# Reading a Binder Against a Gammaproteobacterial Transporter, Change by Change

The target is a transporter from Gammaproteobacteria; the chain shown may be only one domain of it.

Target sequence: MKNSWLIDGGTPIDDVMRVLDIDEFPQSGNYETIGGFMMFMLRKIPKRTDAVKFSGYKFEVVDIDNYRIDQLLVTRIDNKLTVLVPKQAETAESQNA

Starting binder sequence: PPDELTASEIEKILRAIADFVKAEGGKVSAEAIRRFKMFWIAQYRIAKRARERGERRRIYPLQ

Here is the predicted structure of the unmutated complex.
Amino acid sequence: MKNSWLIDGGTPIDDVMRVLDIDEFPQSGNYETIGGFMMFMLRKIPKRTDAVKFSGYKFEVVDIDNYRIDQLLVTRIDNKLTVLVPKQAETAESQNA
Amino acid sequence: PPDELTASEIEKILRAIADFVKAEGGKVSAEAIRRFKMFWIAQYRIAKRARERGERRRIYPLQ
């Protein structure tokens, strides 16, 4: 099971839902991309490191380019151990790609 | 800046701006509003471009 992803901000919200197995996003009619979701949830001018927690994931702004959220780091956080024990995933990281 | 927005998109952006101003307690500069608007415009343009071109999204598992 994957614990983190790098996602382009222009990725359609439906594709992100499918990959992360999320059933629905709040008021999805107000945005079309994961970057739009971030804009909707943040309600401010986004900056690097701004983050939104939703559905057991943390969506963090990694890069902003020309008035656009260009990249996001998405991390599974439905389990506190993912925050404290980074080497728990080391076995999965070492060979399974 | 792009201004290829539909009337519906413009309405949504105006509502988002109103919410932004309200969340900031009414203390937003014209520059802040312009920058906020540009981010919303960009997300609509990106969505339209991806739909028209069949552009692949990029979701990269990192582990």

Structures and binding effects here are all computed, not measured: plausible, but still only predictions.

## Y44→F

Binder Y44 sits on helix 2, where its side chain hydrogen-bonds to the backbone of target N30. The change to phenylalanine removes the hydroxyl and keeps the ring. Say whether Y44→F is predicted to raise binding.

Result: It does, and F44 joins the parent sequence. The hydrogen bond is gone; the ring now packs against target E32, and binder K12 packs on N30. One possible reason is that a ring without a hydroxyl has no polar group to satisfy at the interface.

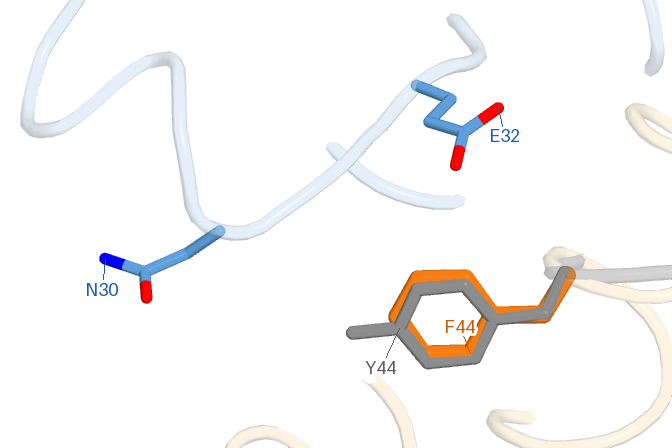
Y44→F in close-up, with the old side chain in gray, the new one in orange, and target residues N30 and E32 in blue. Each close-up shows one of several predicted models, with close polar atoms joined by dashes; the discussion ignores those that don't recur across predictions.

## F39→L

Binder F39, also on helix 2, lies among target residues M39, I45, P46, I64, Y67 and R68. Leucine is still hydrophobic, but smaller and not aromatic. Tell me if F39→L compromises predicted binding.

Result: Yes, binding is predicted to be compromised, and the parent sequence stays as it is. L39 keeps M39, Y67 and R68 but loses I45, P46 and I64. Binder Q43 picks up hydrogen bonds to the backbone of E32 and T33, which evidently don't compensate. The shorter side chain probably fills this site less well.

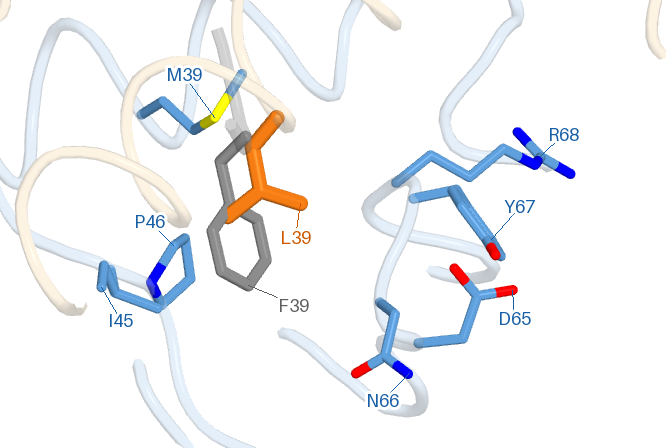
F39→L in close-up, with target residues M39, I45, P46, D65, N66, Y67 and R68.

## F39→R/R58→M

This step puts a positive charge at F39's hydrophobic site and takes one away from the binder's strand. R58 forms a salt bridge with target D8 and also pairs with it backbone to backbone. Can the F39→R/R58→M variant out-bind the parent sequence in the model?

Result: No, it falls far short, and it is not kept. The model finds no arrangement it can trust, so there are no new contacts to read. Arginine at 39 would sit near target R68, a like charge, and methionine cannot form the salt bridge to D8. Either change could be responsible, or both.

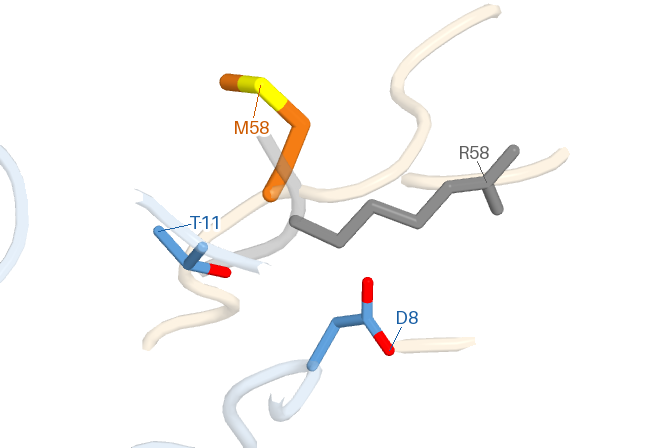
R58→M in close-up, with target residues D8 and T11.

## W40→Y

Binder W40, on helix 2, packs against target Y31, M39 and F40. Tyrosine keeps an aromatic ring but is smaller, and it brings a hydroxyl. Rate W40→Y as positive, negative, or null for predicted affinity.

Result: Negative, most likely, so W40 stays. Y40 gains a hydrogen bond to the backbone of N30 and still packs on M39, but loses Y31 and F40. The likely reason is the lost aromatic surface, which the new hydrogen bond doesn't make up for.

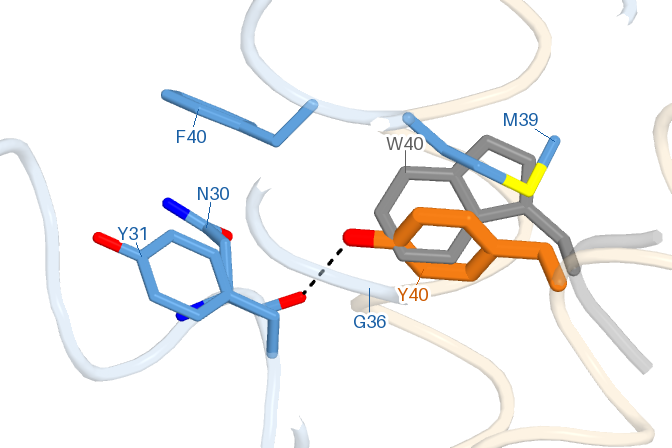
W40→Y in close-up, with target residues N30, Y31, G36, M39 and F40.

## A32→Q/Y60→I

A32, on helix 2, only grazes target I45. Y60, on the strand, pairs with target L6 through its backbone and packs on it with its ring. Imagine a version of the parent sequence that differs only by A32→Q/Y60→I. How would its predicted affinity compare?

Result: Higher than the parent sequence, so both changes are carried forward. Q32 now packs properly on I45, and I60 keeps the backbone pairing while giving up the side-chain packing on L6. Glutamine's extra length plausibly helps, but the two changes are never separated.

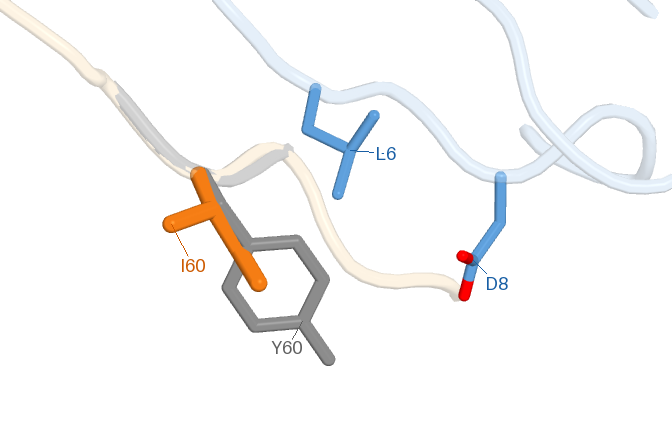
Y60→I in close-up, with target residues L6 and D8.

## W40→N

W40 comes up again, now packing on target M39 and F40. Asparagine is small, polar and not aromatic. Give me a call on W40→N: keep, cut, or indifferent?

Result: Cut; binding is predicted to worsen, and the parent sequence is unchanged. N40 has only a faint touch on M39. As with tyrosine, the probable cause is lost aromatic bulk.

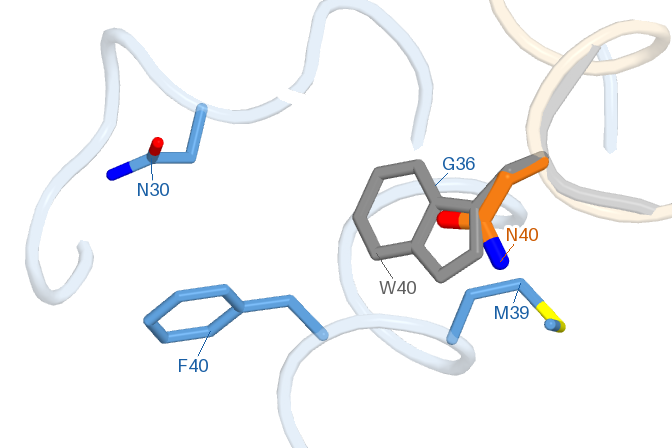
W40→N in close-up, with target residues N30, G36, M39 and F40.

## A16→N

A16, on helix 1, has no lasting contact with the target. Asparagine could offer it a polar group. Is A16→N predicted to raise binding?

Result: It doesn't; it lowers it by a wide margin, and alanine stays. Yet N16 does hydrogen-bond to the backbone of N30, and K12, W40 and F44 of the binder all gain packing. The contacts don't explain the drop.

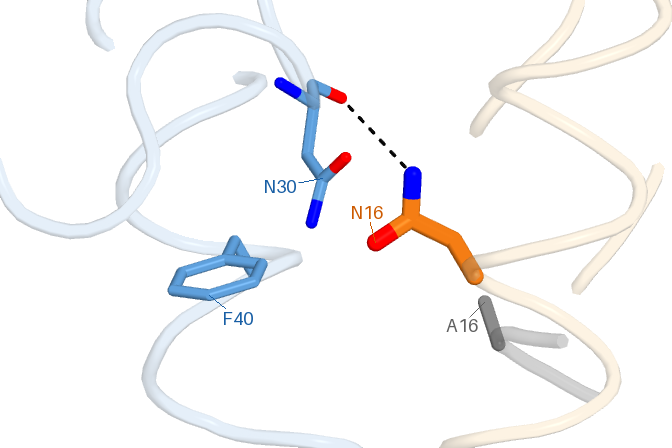
A16→N in close-up, with target residues N30 and F40.

## A16→N/E24→N

The same change at A16 now comes with a second one on helix 1: E24, which lightly touches target K44, also becomes asparagine and loses its negative charge. Does A16→N/E24→N compromise predicted binding?

Result: Yes, it does, and neither change is kept. N16 makes the same hydrogen bond to N30's backbone, N24 merely brushes R43, and binder F20 no longer packs on I45. That lost packing may contribute, but the contacts don't settle the matter.

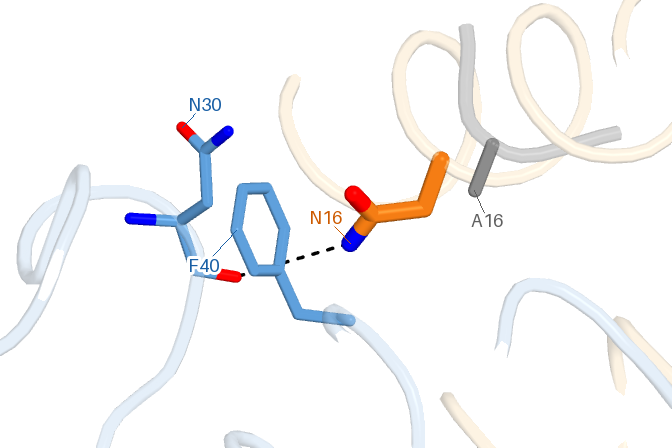
A16→N in close-up, from the variant that also carries E24→N, with target residues N30 and F40.

## F39→M/A50→V

F39 packs on target M39, P46, I64, Y67 and R68. Methionine is unbranched and flexible. Further along helix 2, A50 has no steady contact with the target, and valine adds a little hydrophobic bulk. Can the F39→M/A50→V variant out-bind the parent sequence in the model?

Result: Yes, it can, and both changes join the parent sequence. The binder's M39 gives up I64 but holds the target's M39, P46, Y67 and R68, while V50 packs on P12. Methionine may suit the site because it is longer than leucine, though V50 may share the credit.

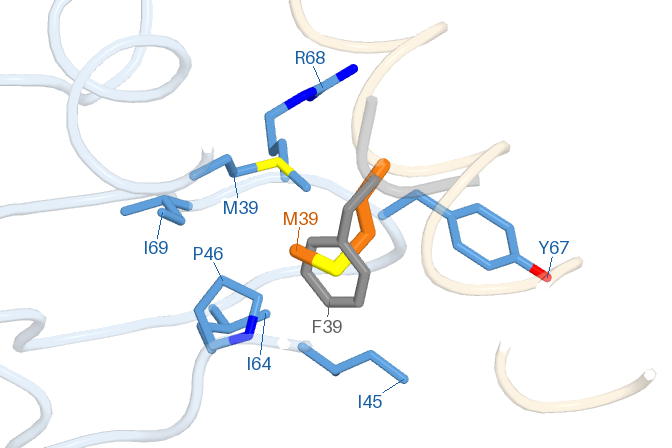
F39→M in close-up, with target residues M39, I45, P46, I64, Y67, R68 and I69.

## A16→N on the updated parent sequence

The surroundings have changed, so A16 is tested again; it still lacks a steady target contact. Rate A16→N as positive, negative, or null for predicted affinity.

Result: Negative, most likely, and alanine stays. N16 hydrogen-bonds to both the backbone and the side chain of N30, but binder R35 loses its hydrogen bond to N66's backbone and its packing on Y67. Those losses may matter here, though they don't account for the earlier drops.

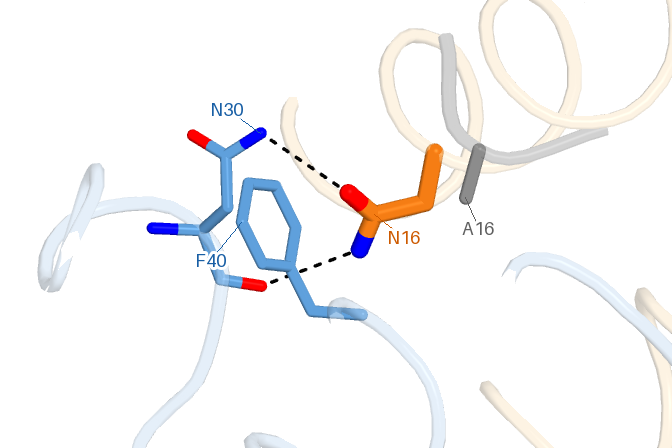
A16→N in close-up on the updated parent sequence, with target residues N30 and F40.

## F36→N/I60→V

F36, on helix 2, packs on target M39, K44 and I45. I60, on the strand, pairs with L6 through its backbone. Imagine a version of the parent sequence that differs only by F36→N/I60→V. How would its predicted affinity compare?

Result: Lower than the parent sequence, so neither change is kept. N36 barely reaches M39 and I45, while V60 keeps its backbone pairing. Lost hydrophobic packing at 36 is the likelier cause, though this pair alone can't prove it.

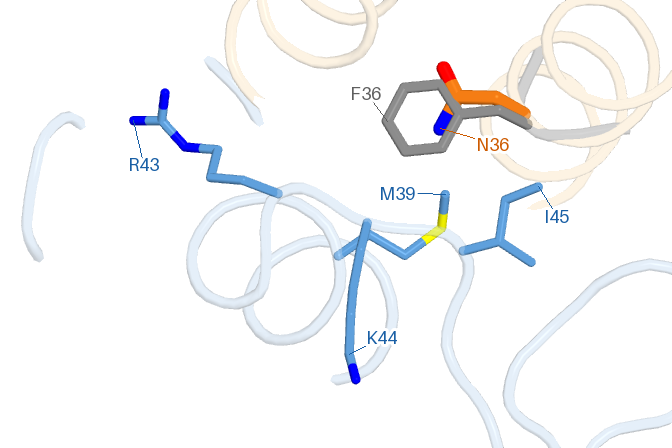
F36→N in close-up, with target residues M39, R43, K44 and I45.

## K12→M/F20→I

Both positions are on helix 1. K12 hydrogen-bonds to the backbone of target G29 and packs on N30; F20 packs on K44 and I45. Give me a call on K12→M/F20→I: keep, cut, or indifferent?

Result: Cut; binding is predicted to worsen greatly. M12 still packs on N30 but cannot form the hydrogen bond, and I20 shifts to R43 and K44. The missing hydrogen bond is a plausible cause, but the two changes can't be told apart.

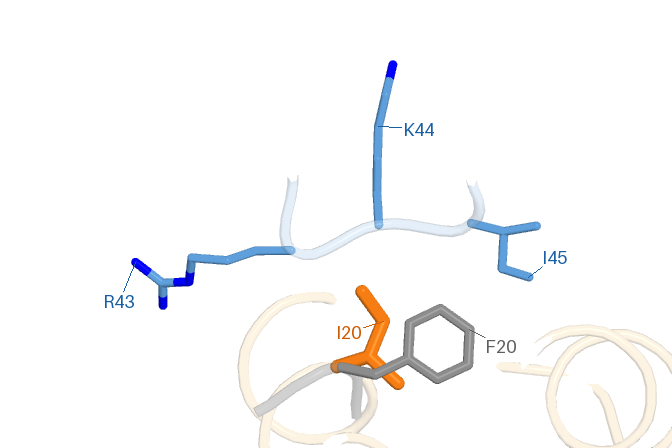
F20→I in close-up, with target residues R43, K44 and I45.

## Q43→N/L62→K

On helix 2, Q43 hydrogen-bonds to target T33 and G36 and packs on G35 and G36. Near the binder's end, L62 pairs with S4 through its backbone and packs on S4, W5 and L6. Say whether Q43→N/L62→K is predicted to raise binding.

Result: It doesn't; it lowers it, and the parent sequence stands. N43 makes only glancing contacts, and K62 keeps its backbone pairing but no longer packs on L6. Asparagine's shorter reach and lysine's charge may both hurt.

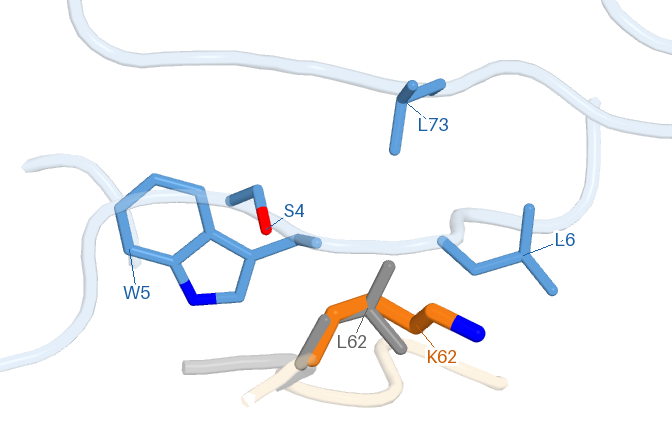
L62→K in close-up, with target residues S4, W5, L6 and L73.

## I60→P

I60 meets the target through its backbone pairing with L6. Proline's ring ties its side chain back into the backbone. Does I60→P compromise predicted binding?

Result: Yes, severely, and isoleucine stays. P60 barely touches L6, and neighboring R58 loses its backbone hydrogen bonds to D8. Proline lacks the backbone hydrogen that other residues carry, which probably disrupts the strand pairing.

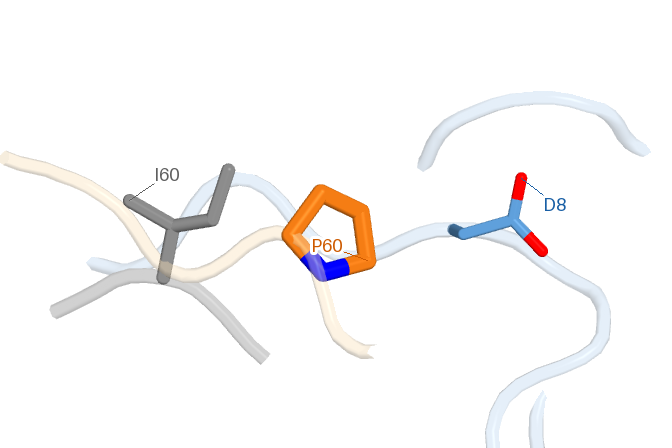
I60→P in close-up, with the old binder laid onto the new pose and target residue D8 shown.

## F36→G

F36 again packs on target M39, K44 and I45. Glycine removes the whole side chain. Can the F36→G variant out-bind the parent sequence in the model?

Result: No, it falls far short, and F36 stays. The model can't place the variant reliably. The loss of the ring's hydrophobic surface is the likely reason, and here no second change clouds the reading.

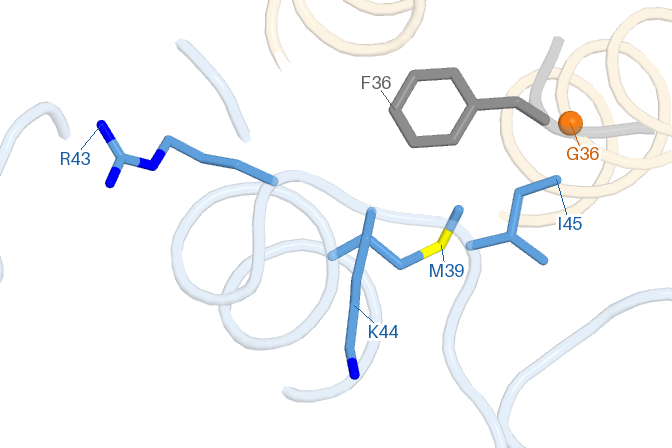
F36→G in close-up, with target residues M39, R43, K44 and I45.

## F20→M

F20 packs on target K44 and I45. Methionine swaps its ring for a flexible chain. Rate F20→M as positive, negative, or null for predicted affinity.

Result: Positive, most likely, and M20 joins the parent sequence. It packs on R43 and K44, while Q43 gains hydrogen bonds to the backbone of E32 and T33. A flexible side chain may lie well along those long residues, but I20 touched the same pair in a losing variant, so contacts alone don't explain the gain.

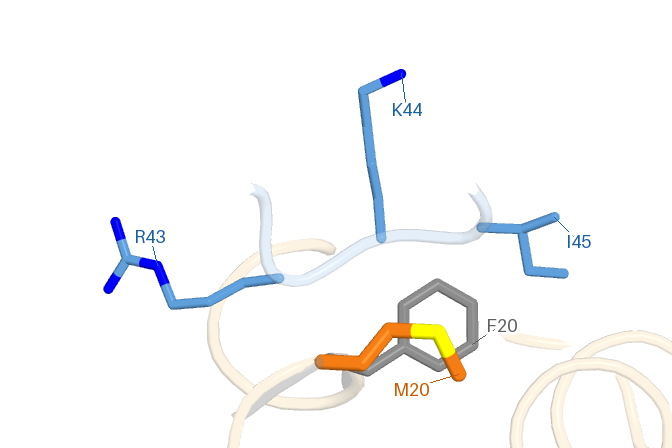
F20→M in close-up, with target residues R43, K44 and I45.

## The best sequence

The best design is this last one, carrying Y44→F, A32→Q, Y60→I, F39→M, A50→V and F20→M. It is predicted to bind far better than the starting sequence.

Final binder sequence: PPDELTASEIEKILRAIADMVKAEGGKVSAEQIRRFKMMWIAQFRIAKRVRERGERRRIIPLQ

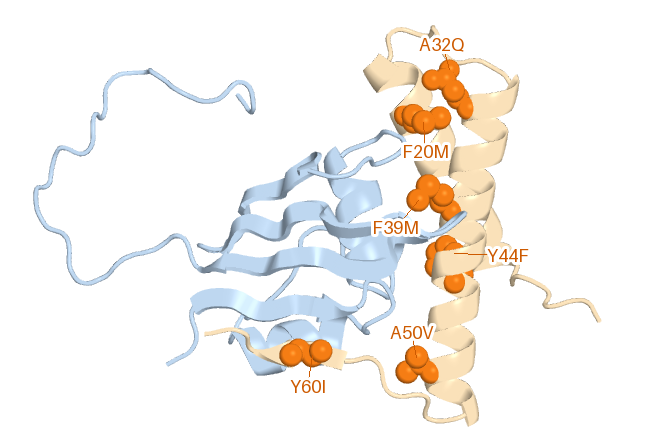
The whole final complex, with the target in pale blue, the binder in pale orange, and side chains that differ from the start as orange spheres.

## What this target wants from a binder

The predictions favor a hydrophobic face on helix 2. Position 36 wants phenylalanine and position 40 tryptophan; every smaller or more polar replacement tried there loses. Position 39 favors methionine, though that gain arrived with A50→V, while leucine falls short. Position 44 favors a ring without a hydroxyl.

On helix 1, methionine suits position 20 beside R43 and K44, and position 16 is best left as alanine. Keeping K12, Q43 and L62 looks prudent, but each was changed only alongside another residue.

The strand holds on largely through its backbone. Position 60 tolerates losing its aromatic ring, at least together with A32→Q, but not proline.

Avoid trading hydrophobic bulk for polarity on helix 2, and don't count a new hydrogen bond as a gain in itself: W40→Y and A16→N each form one and are still predicted to bind worse.